The target was a MORN repeat protein from Neisseria bacilliformis. Its site lay mostly on β-strands, where aromatic and methionine side chains sat among charged ones. All structures and binding effects described here were computed, and none were measured.

Target sequence: MGLNAQNQLDGIYKDYYPDGSIKSISQYRNGKLDGEMRRFYPGGKPEYSVFFRNDQKHGSYKGWYRNGQLMFSTQNCNGRRCAPVLEYDEQGNLEMRQEFDDNGAFKRQQHYDPQGRPHGLEIFGLYRDGRPVLNKEGKVMMDCTVQWKHGVKDGDETHYKDRPKSGKQRVDYVIKWQDGQQLPR

Starting design, a 93-residue minibinder: MRRLSLSELSKILSAEILVRIDFLLRQFLKKARKFKNSGSFSFKVTTSVSDDGSSSVDFEVTLYVTDDDEVSLYLTSPSGEVFVVTRPLRLFL

Predicted complex (target, then binder):
Amino acid sequence: MGLNAQNQLDGIYKDYYPDGSIKSISQYRNGKLDGEMRRFYPGGKPEYSVFFRNDQKHGSYKGWYRNGQLMFSTQNCNGRRCAPVLEYDEQGNLEMRQEFDDNGAFKRQQHYDPQGRPHGLEIFGLYRDGRPVLNKEGKVMMDCTVQWKHGVKDGDETHYKDRPKSGKQRVDYVIKWQDGQQLPR
Amino acid sequence: MRRLSLSELSKILSAEILVRIDFLLRQFLKKARKFKNSGSFSFKVTTSVSDDGSSSVDFEVTLYVTDDDEVSLYLTSPSGEVFVVTRPLRLFL
Repeated sequence: MGLNAQNQLDGIYKDYYPDGSIKSISQYRNGKLDGEMRRFYPGGKPEYSVFFRNDQKHGSYKGWYRNGQLMFSTQNCNGRRCAPVLEYDEQGNLEMRQEFDDNGAFKRQQHYDPQGRPHGLEIFGLYRDGRPVLNKEGKVMMDCTVQWKHGVKDGDETHYKDRPKSGKQRVDYVIKWQDGQQLPR
Repeated sequence: MRRLSLSELSKILSAEILVRIDFLLRQFLKKARKFKNSGSFSFKVTTSVSDDGSSSVDFEVTLYVTDDDEVSLYLTSPSGEVFVVTRPLRLFL
């Protein structure tokens, strides 16, 4: 283990499982995480990799399943999300995409079936005049959700009020869909 | 038991512990969304740093999914203090 002139952690540090396989590799500068930190499953396959600058996430952040398939991938900029979160199933199919605005605020989330069609829930963050509307906890409130089935709207499309600012948001109205066709009110 | 905001939690846990919790939470939420059932999952978070400045901290973390699409994160410190953070299931923390 290396220390700098100020007796702080500096350089590459490794940790191991009892069987001697690698558990983690971390990088420090001036006593803080800086560079890539990797963690592994027992047996040596990667579990996750995250990049830091001065103890803040900064760069790639990826996680894997035990079978070696990518589970998710995203990027951070000084602790703020600055790229979409992409999530995959164990077979390598894109399962979910989460999008953020230029300031890292939640914008939209979409789920997919194995053929890449919208499937499951779509969520929109509430924006007014291009700015996110935040609750008391500083999280973007929901504008609406849409249910999808293999590429078509099917189920409820729920639109929310911007109230209350804490707790469960009240529903404004619901549009009902069946196999891509809007049902009568 | 002490209720915390996410901001308060980030002030008492190291960056390494926070990433470990985030990764495990992502795994749990993927399962919870797939099955749409209430349930729980418990695990320990242990961090290690070099012996010259190293520490090892064991937290017991329990995640609960409620019928109201909420997830509660309970963290138990080595001293036995319990913290809880609750967030909507549909969005990551």

The binder met the site with its second helix and its C-terminal tail. Each candidate was made from, and compared with, the best design so far, called the parent.

The first candidate combined Arg90Tyr and Phe92Gly in the tail. Arg90 had rested on the target's Leu121, while Phe92 only grazed Gln98. Upon these edits, the complex was predicted to form more readily. Tyr90 settled against the target's Ile123 and Met142, and Gly92 had no lasting contact. An aromatic ring may have suited that nonpolar patch better than a charge, but neither edit was tested alone. Both were carried forward.

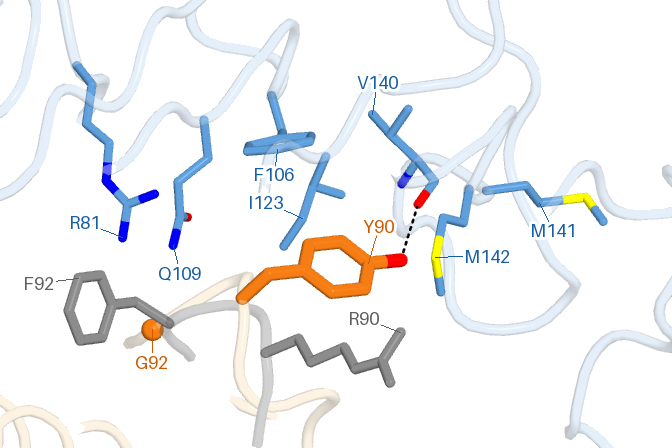
Arg90Tyr and Phe92Gly near Phe106, Ile123 and Met142, with old side chains gray, new ones orange and target residues blue. Dashes in these pictures mark polar contacts in a single prediction; the description keeps to bonds found in a majority of the models.

Val19Ile and Arg33Glu came next, both on the helix. Val19 had nestled among the target's Tyr48, Val50, Phe52, Lys57 and Tyr61, and Arg33 had formed a salt bridge with Glu87. Against the parent, the pair likely tied on predicted binding. Ile19 kept the hydrophobic neighbors but lost Lys57, while Glu33 merely brushed the target's His111. The Arg33 bridge thus appeared dispensable. The parent stayed.

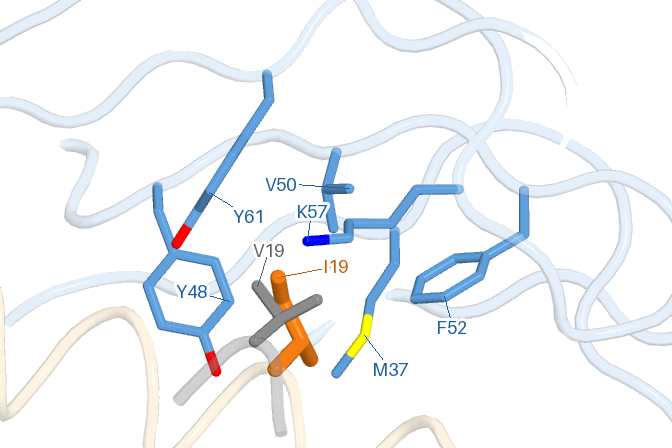
Val19Ile among the target's Tyr48, Val50, Phe52 and Tyr61.

Another candidate paired Val19Trp, in that same aromatic cluster, with Asp22Met one turn along the helix. Asp22 had hydrogen-bonded to the target's Tyr61. This mutant was expected to bind far less avidly than the parent. Trp19 reached the target's Met37 but lost Val50, Met22 scarcely met Tyr61, and the binder's Ala15 came away from Phe52 and Asp55. The bulky indole may have displaced the helix, though the missing hydrogen bond could also have been responsible.

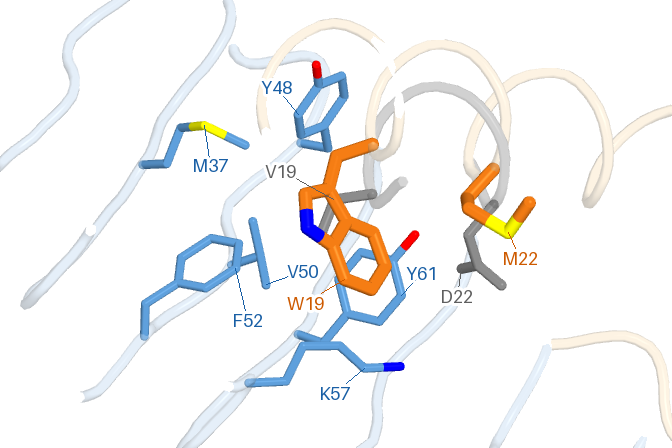
Val19Trp and Asp22Met beside the target's Met37, Tyr48, Phe52 and Tyr61.

In the tail, Leu91Gly removed a side chain that had leaned on the target's Phe106. Upon this edit, the modelled complex formed about as readily as before. The Gly91 backbone hydrogen-bonded to the target's Gln109, perhaps offsetting the lost hydrophobic contact. Leucine was retained.

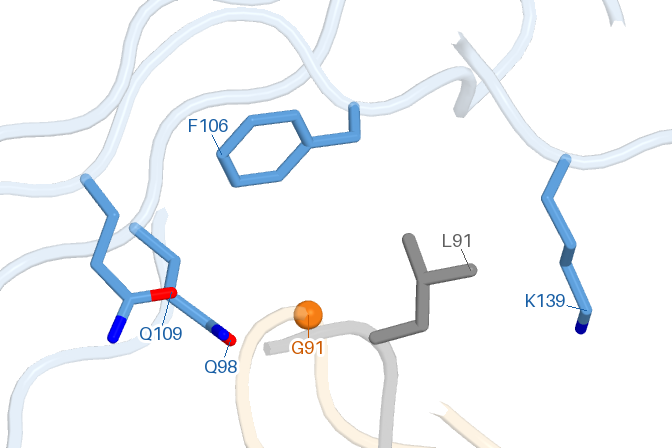
Leu91Gly near the target's Gln98, Phe106 and Gln109.

Arg20Trp and Gln27Tyr placed aromatic rings on the helix. Arg20 had lain against the target's Tyr48 and like-charged Arg39 while forming a salt bridge with Glu47, and Gln27 had touched Met71. In predicted binding, this candidate roughly tied with the parent and was not kept. Trp20 covered Arg39, Glu47 and Tyr48, and Tyr27 stayed on Met71. Losing an attraction and a repulsion together, while preserving the packing, may have left the balance unchanged.

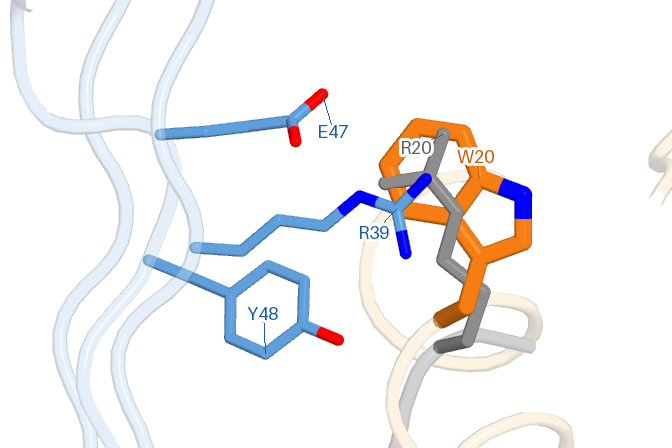
Arg20Trp beside the target's Arg39, Glu47 and Tyr48.

Val19Ile was then tried alone, enlarging the side chain that sat between the target's Tyr48, Val50, Phe52 and Tyr61. The mutant was expected to bind much as the parent did. Ile19 held those contacts and exchanged the target's Lys57 for Met37. The cluster seemed to accommodate an extra carbon without rewarding it, and valine stayed.

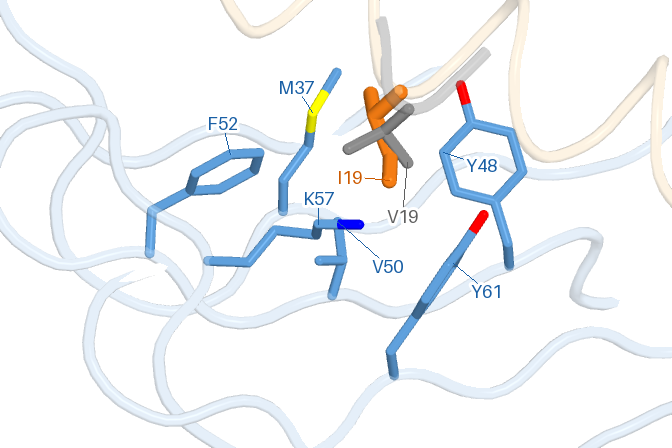
Val19Ile with the target's Met37, Val50, Phe52 and Lys57.

The next candidate joined Glu16Arg to Val19Leu. Glu16 had hydrogen-bonded to the target's Tyr28 and touched Met37, a helical turn from Val19 in its cluster. With these edits, the complex was computed to form about as readily. Arg16 kept its predecessor's partners and added hydrogen bonds to the target's Ser24 and Ser26, while Leu19 sat much as isoleucine had. Surface hydrogen bonds compete with water, which may explain why adding them brought no evident gain. Neither edit was adopted.

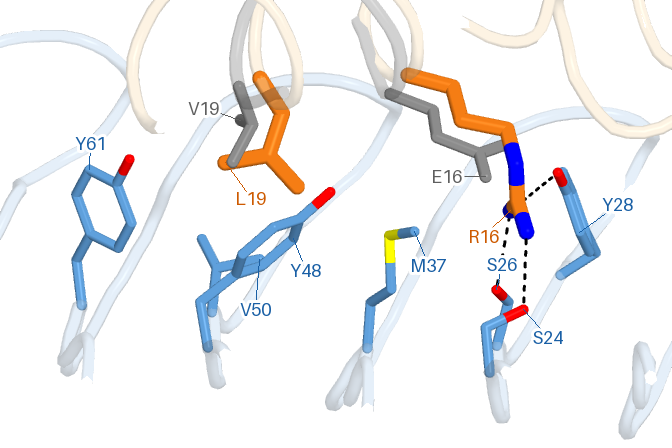
Glu16Arg and Val19Leu near the target's Ser24, Ser26, Tyr28, Met37 and Tyr48.

Phe23Arg and Leu93Gln altered the middle of the helix and the tip of the tail. Phe23 had fitted against the target's Glu47, Tyr48, Met71 and Phe72, and the Leu93 backbone had hydrogen-bonded to Arg81. Against the parent, the pair lost heavily on predicted binding. The binder could not be placed reliably, so its new contacts were unknown. Forcing a charge into a largely hydrophobic patch was the likelier cause, although Leu93Gln could not be excluded.

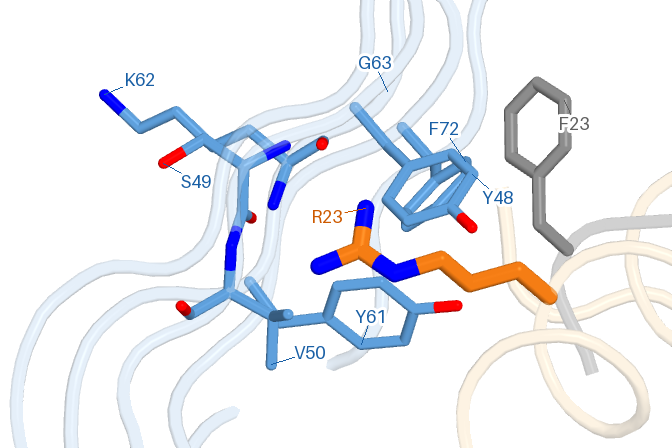
Phe23Arg, laid onto the parent's pose, near the target's Tyr48, Tyr61 and Phe72.

Gly92Tyr returned a ring to a tail position where glycine had no consistent partner. The mutant was expected to bind about as avidly as the parent. Tyr92 touched the target's Met96 and hydrogen-bonded to Glu87 and, through its backbone, to Arg81. These added contacts did not explain the tie. Glycine remained.

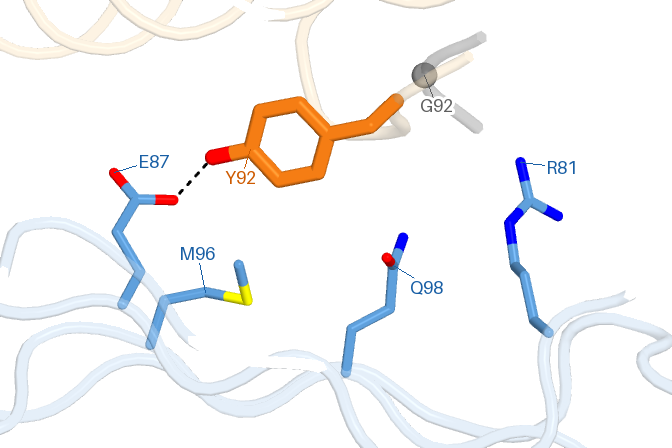
Gly92Tyr beside the target's Arg81, Glu87 and Met96.

Early in the helix, Ala15Pro replaced a small residue that had rested on the target's Phe52 and Asp55. Upon this edit, the complex was predicted to form more readily. Pro15 preserved those contacts and also reached the target's Leu33. Its ring probably filled more of the nonpolar surface, and proline, though disruptive in mid-helix, is often accepted near a helix's start. This candidate became the parent.

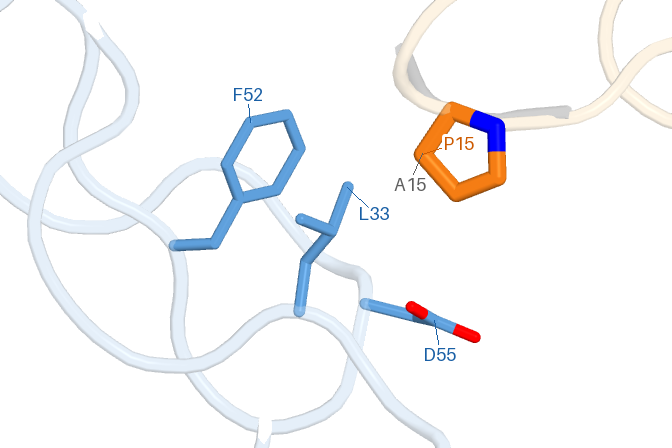
Ala15Pro with the target's Leu33, Phe52 and Asp55.

Ser56Pro and Leu91Gly were then made together. Ser56, in the binder's second strand, had no steady hold on the target, whereas Leu91 now lay against both Phe106 and Ile123. Against the new parent, the pair likely lost on predicted binding. Pro56 stayed out of contact, and Gly91 only skimmed the target's Gln98, Gln109 and Ile123. Lost tail packing, a strand disturbed by proline, or both could have been to blame.

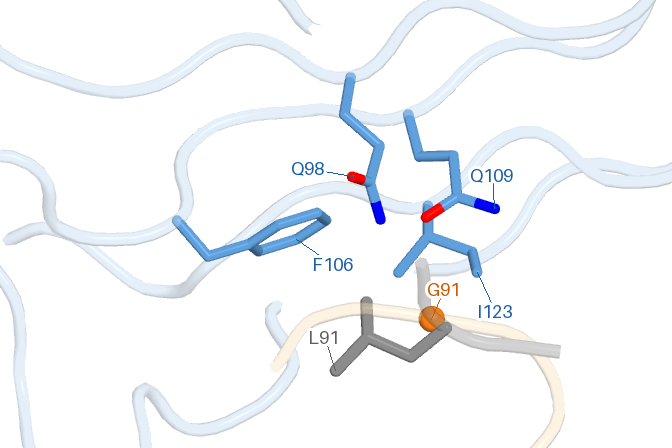
Leu91Gly near the target's Gln98, Phe106, Gln109 and Ile123.

Ile17Val and Arg20Ala shortened two helix side chains. Ile17 had made no regular contact, while Arg20 had engaged the target's Arg39, Glu47 and Tyr48. The mutant was expected to bind less avidly than the parent. Val17 remained uninvolved, and Ala20 hardly reached Tyr48. Since the Trp20 candidate had managed without the salt bridge, lost packing was the more plausible cause, though Val17 might have affected the binder's own fold.

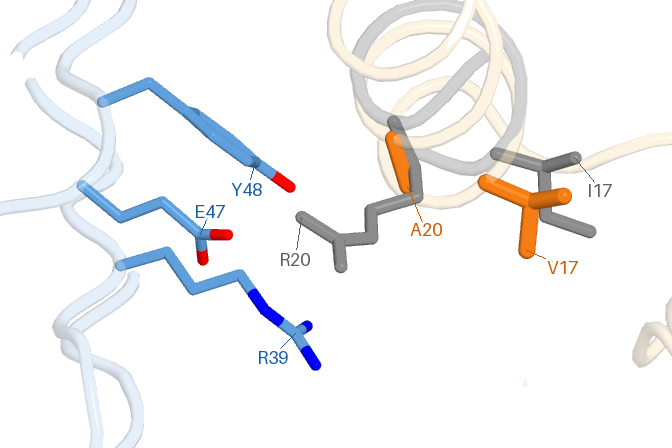
Arg20Ala and Ile17Val with the target's Arg39, Glu47 and Tyr48.

Leu91Gly was also tried alone on this parent, removing the leucine from the target's Phe106 and Ile123. Upon this edit, the modelled complex formed less readily. Gly91 again made a backbone hydrogen bond to the target's Gln109, but the binder's Tyr90 lost its own bond to that residue. The same edit had tied when leucine touched only Phe106, so its cost probably depended on how well the tail was already seated.

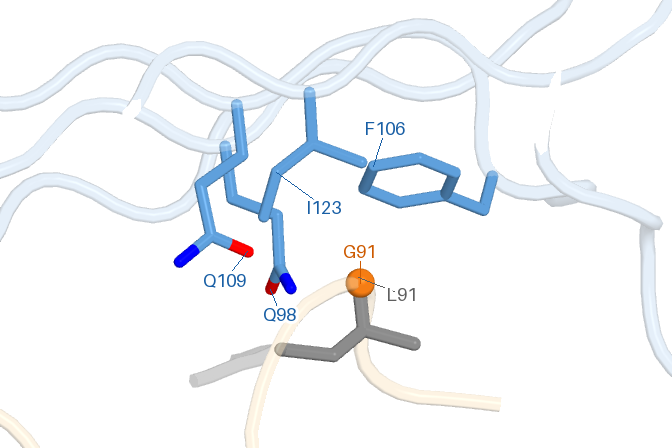
Leu91Gly beside the target's Phe106, Gln109 and Ile123.

Gln27Lys on the helix came with Asp68Pro in a loop. Gln27 had touched the target's Met71, and Asp68 had just brushed Lys168. Against the parent, this candidate was predicted to lose on binding. Lys27 stayed on Met71, and Pro68 had no persistent partner. Such small contact changes did not explain the loss, which might have reflected the altered charge or a strained loop.

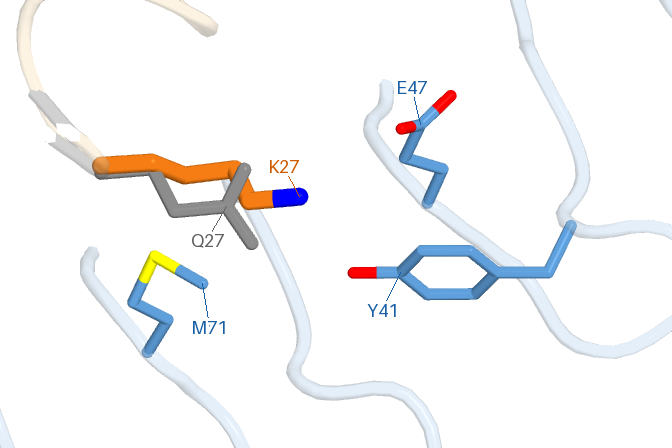
Gln27Lys near the target's Tyr41, Glu47 and Met71.

Pro15Val was paired with Ser50Asp. Pro15 had fitted against the target's Leu33, Phe52 and Asp55, while Ser50, in a binder loop, had no stable contact. The mutant was expected to bind far less avidly than the parent. Val15 retained only Phe52, Asp50 grazed the target's Leu9, and the binder's Val19 lost the target's Val50. Branched valine may have seated this end of the helix poorly, but its effect could not be separated from that of the new charge.

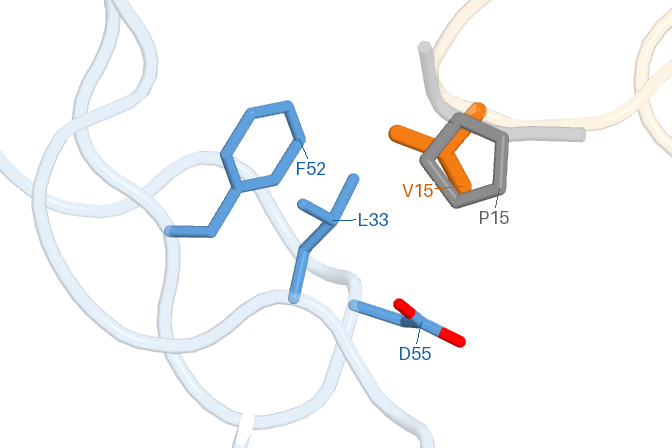
Pro15Val with the target's Leu33, Phe52 and Asp55.

The best design overall carried Ala15Pro, Arg90Tyr and Phe92Gly. It was predicted to bind far better than the starting design, with a confidently modelled interface. In this design, Tyr90 lay on the target's Leu121, and the tail's backbone hydrogen-bonded to Arg81, Gln98 and Gln109.

Final sequence: MRRLSLSELSKILSPEILVRIDFLLRQFLKKARKFKNSGSFSFKVTTSVSDDGSSSVDFEVTLYVTDDDEVSLYLTSPSGEVFVVTRPLYLGL

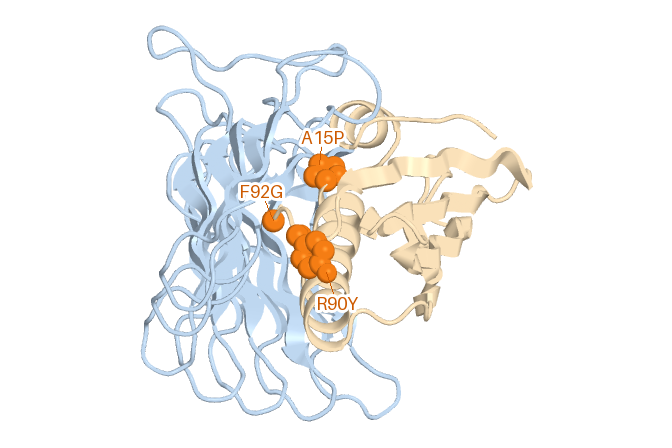
The whole final complex, with the target pale blue, the binder pale orange and the side chains that differ from the start as orange spheres.

For this target, the predictions favored a helix with a closely fitted hydrophobic face. That meant proline at binder position 15 against Leu33 and Phe52, valine, isoleucine or leucine at 19 in the aromatic cluster, and phenylalanine at 23 against Tyr48, Met71 and Phe72. Position 20 appeared to need a side chain large enough to cover the target's Arg39 and Tyr48. Polar contacts flanked this face, with binder Asp22 bonded to the target's Tyr61 and binder Lys30, never edited, paired with Glu87 and Glu95. In the tail, the predictions favored Tyr90 together with Gly92, and Leu91 on the target's Phe106 and Ile123.

The predictions argued against stripping the side chain from position 91 of a well-seated tail. With less certainty, because each came with another edit, they also disfavored valine at 15, tryptophan at 19, alanine at 20, methionine at 22, arginine at 23, lysine at 27 and proline at 56 or 68. Extra polar contacts did not reliably improve predicted binding, and the clearest gain from a single edit came with a closer nonpolar fit.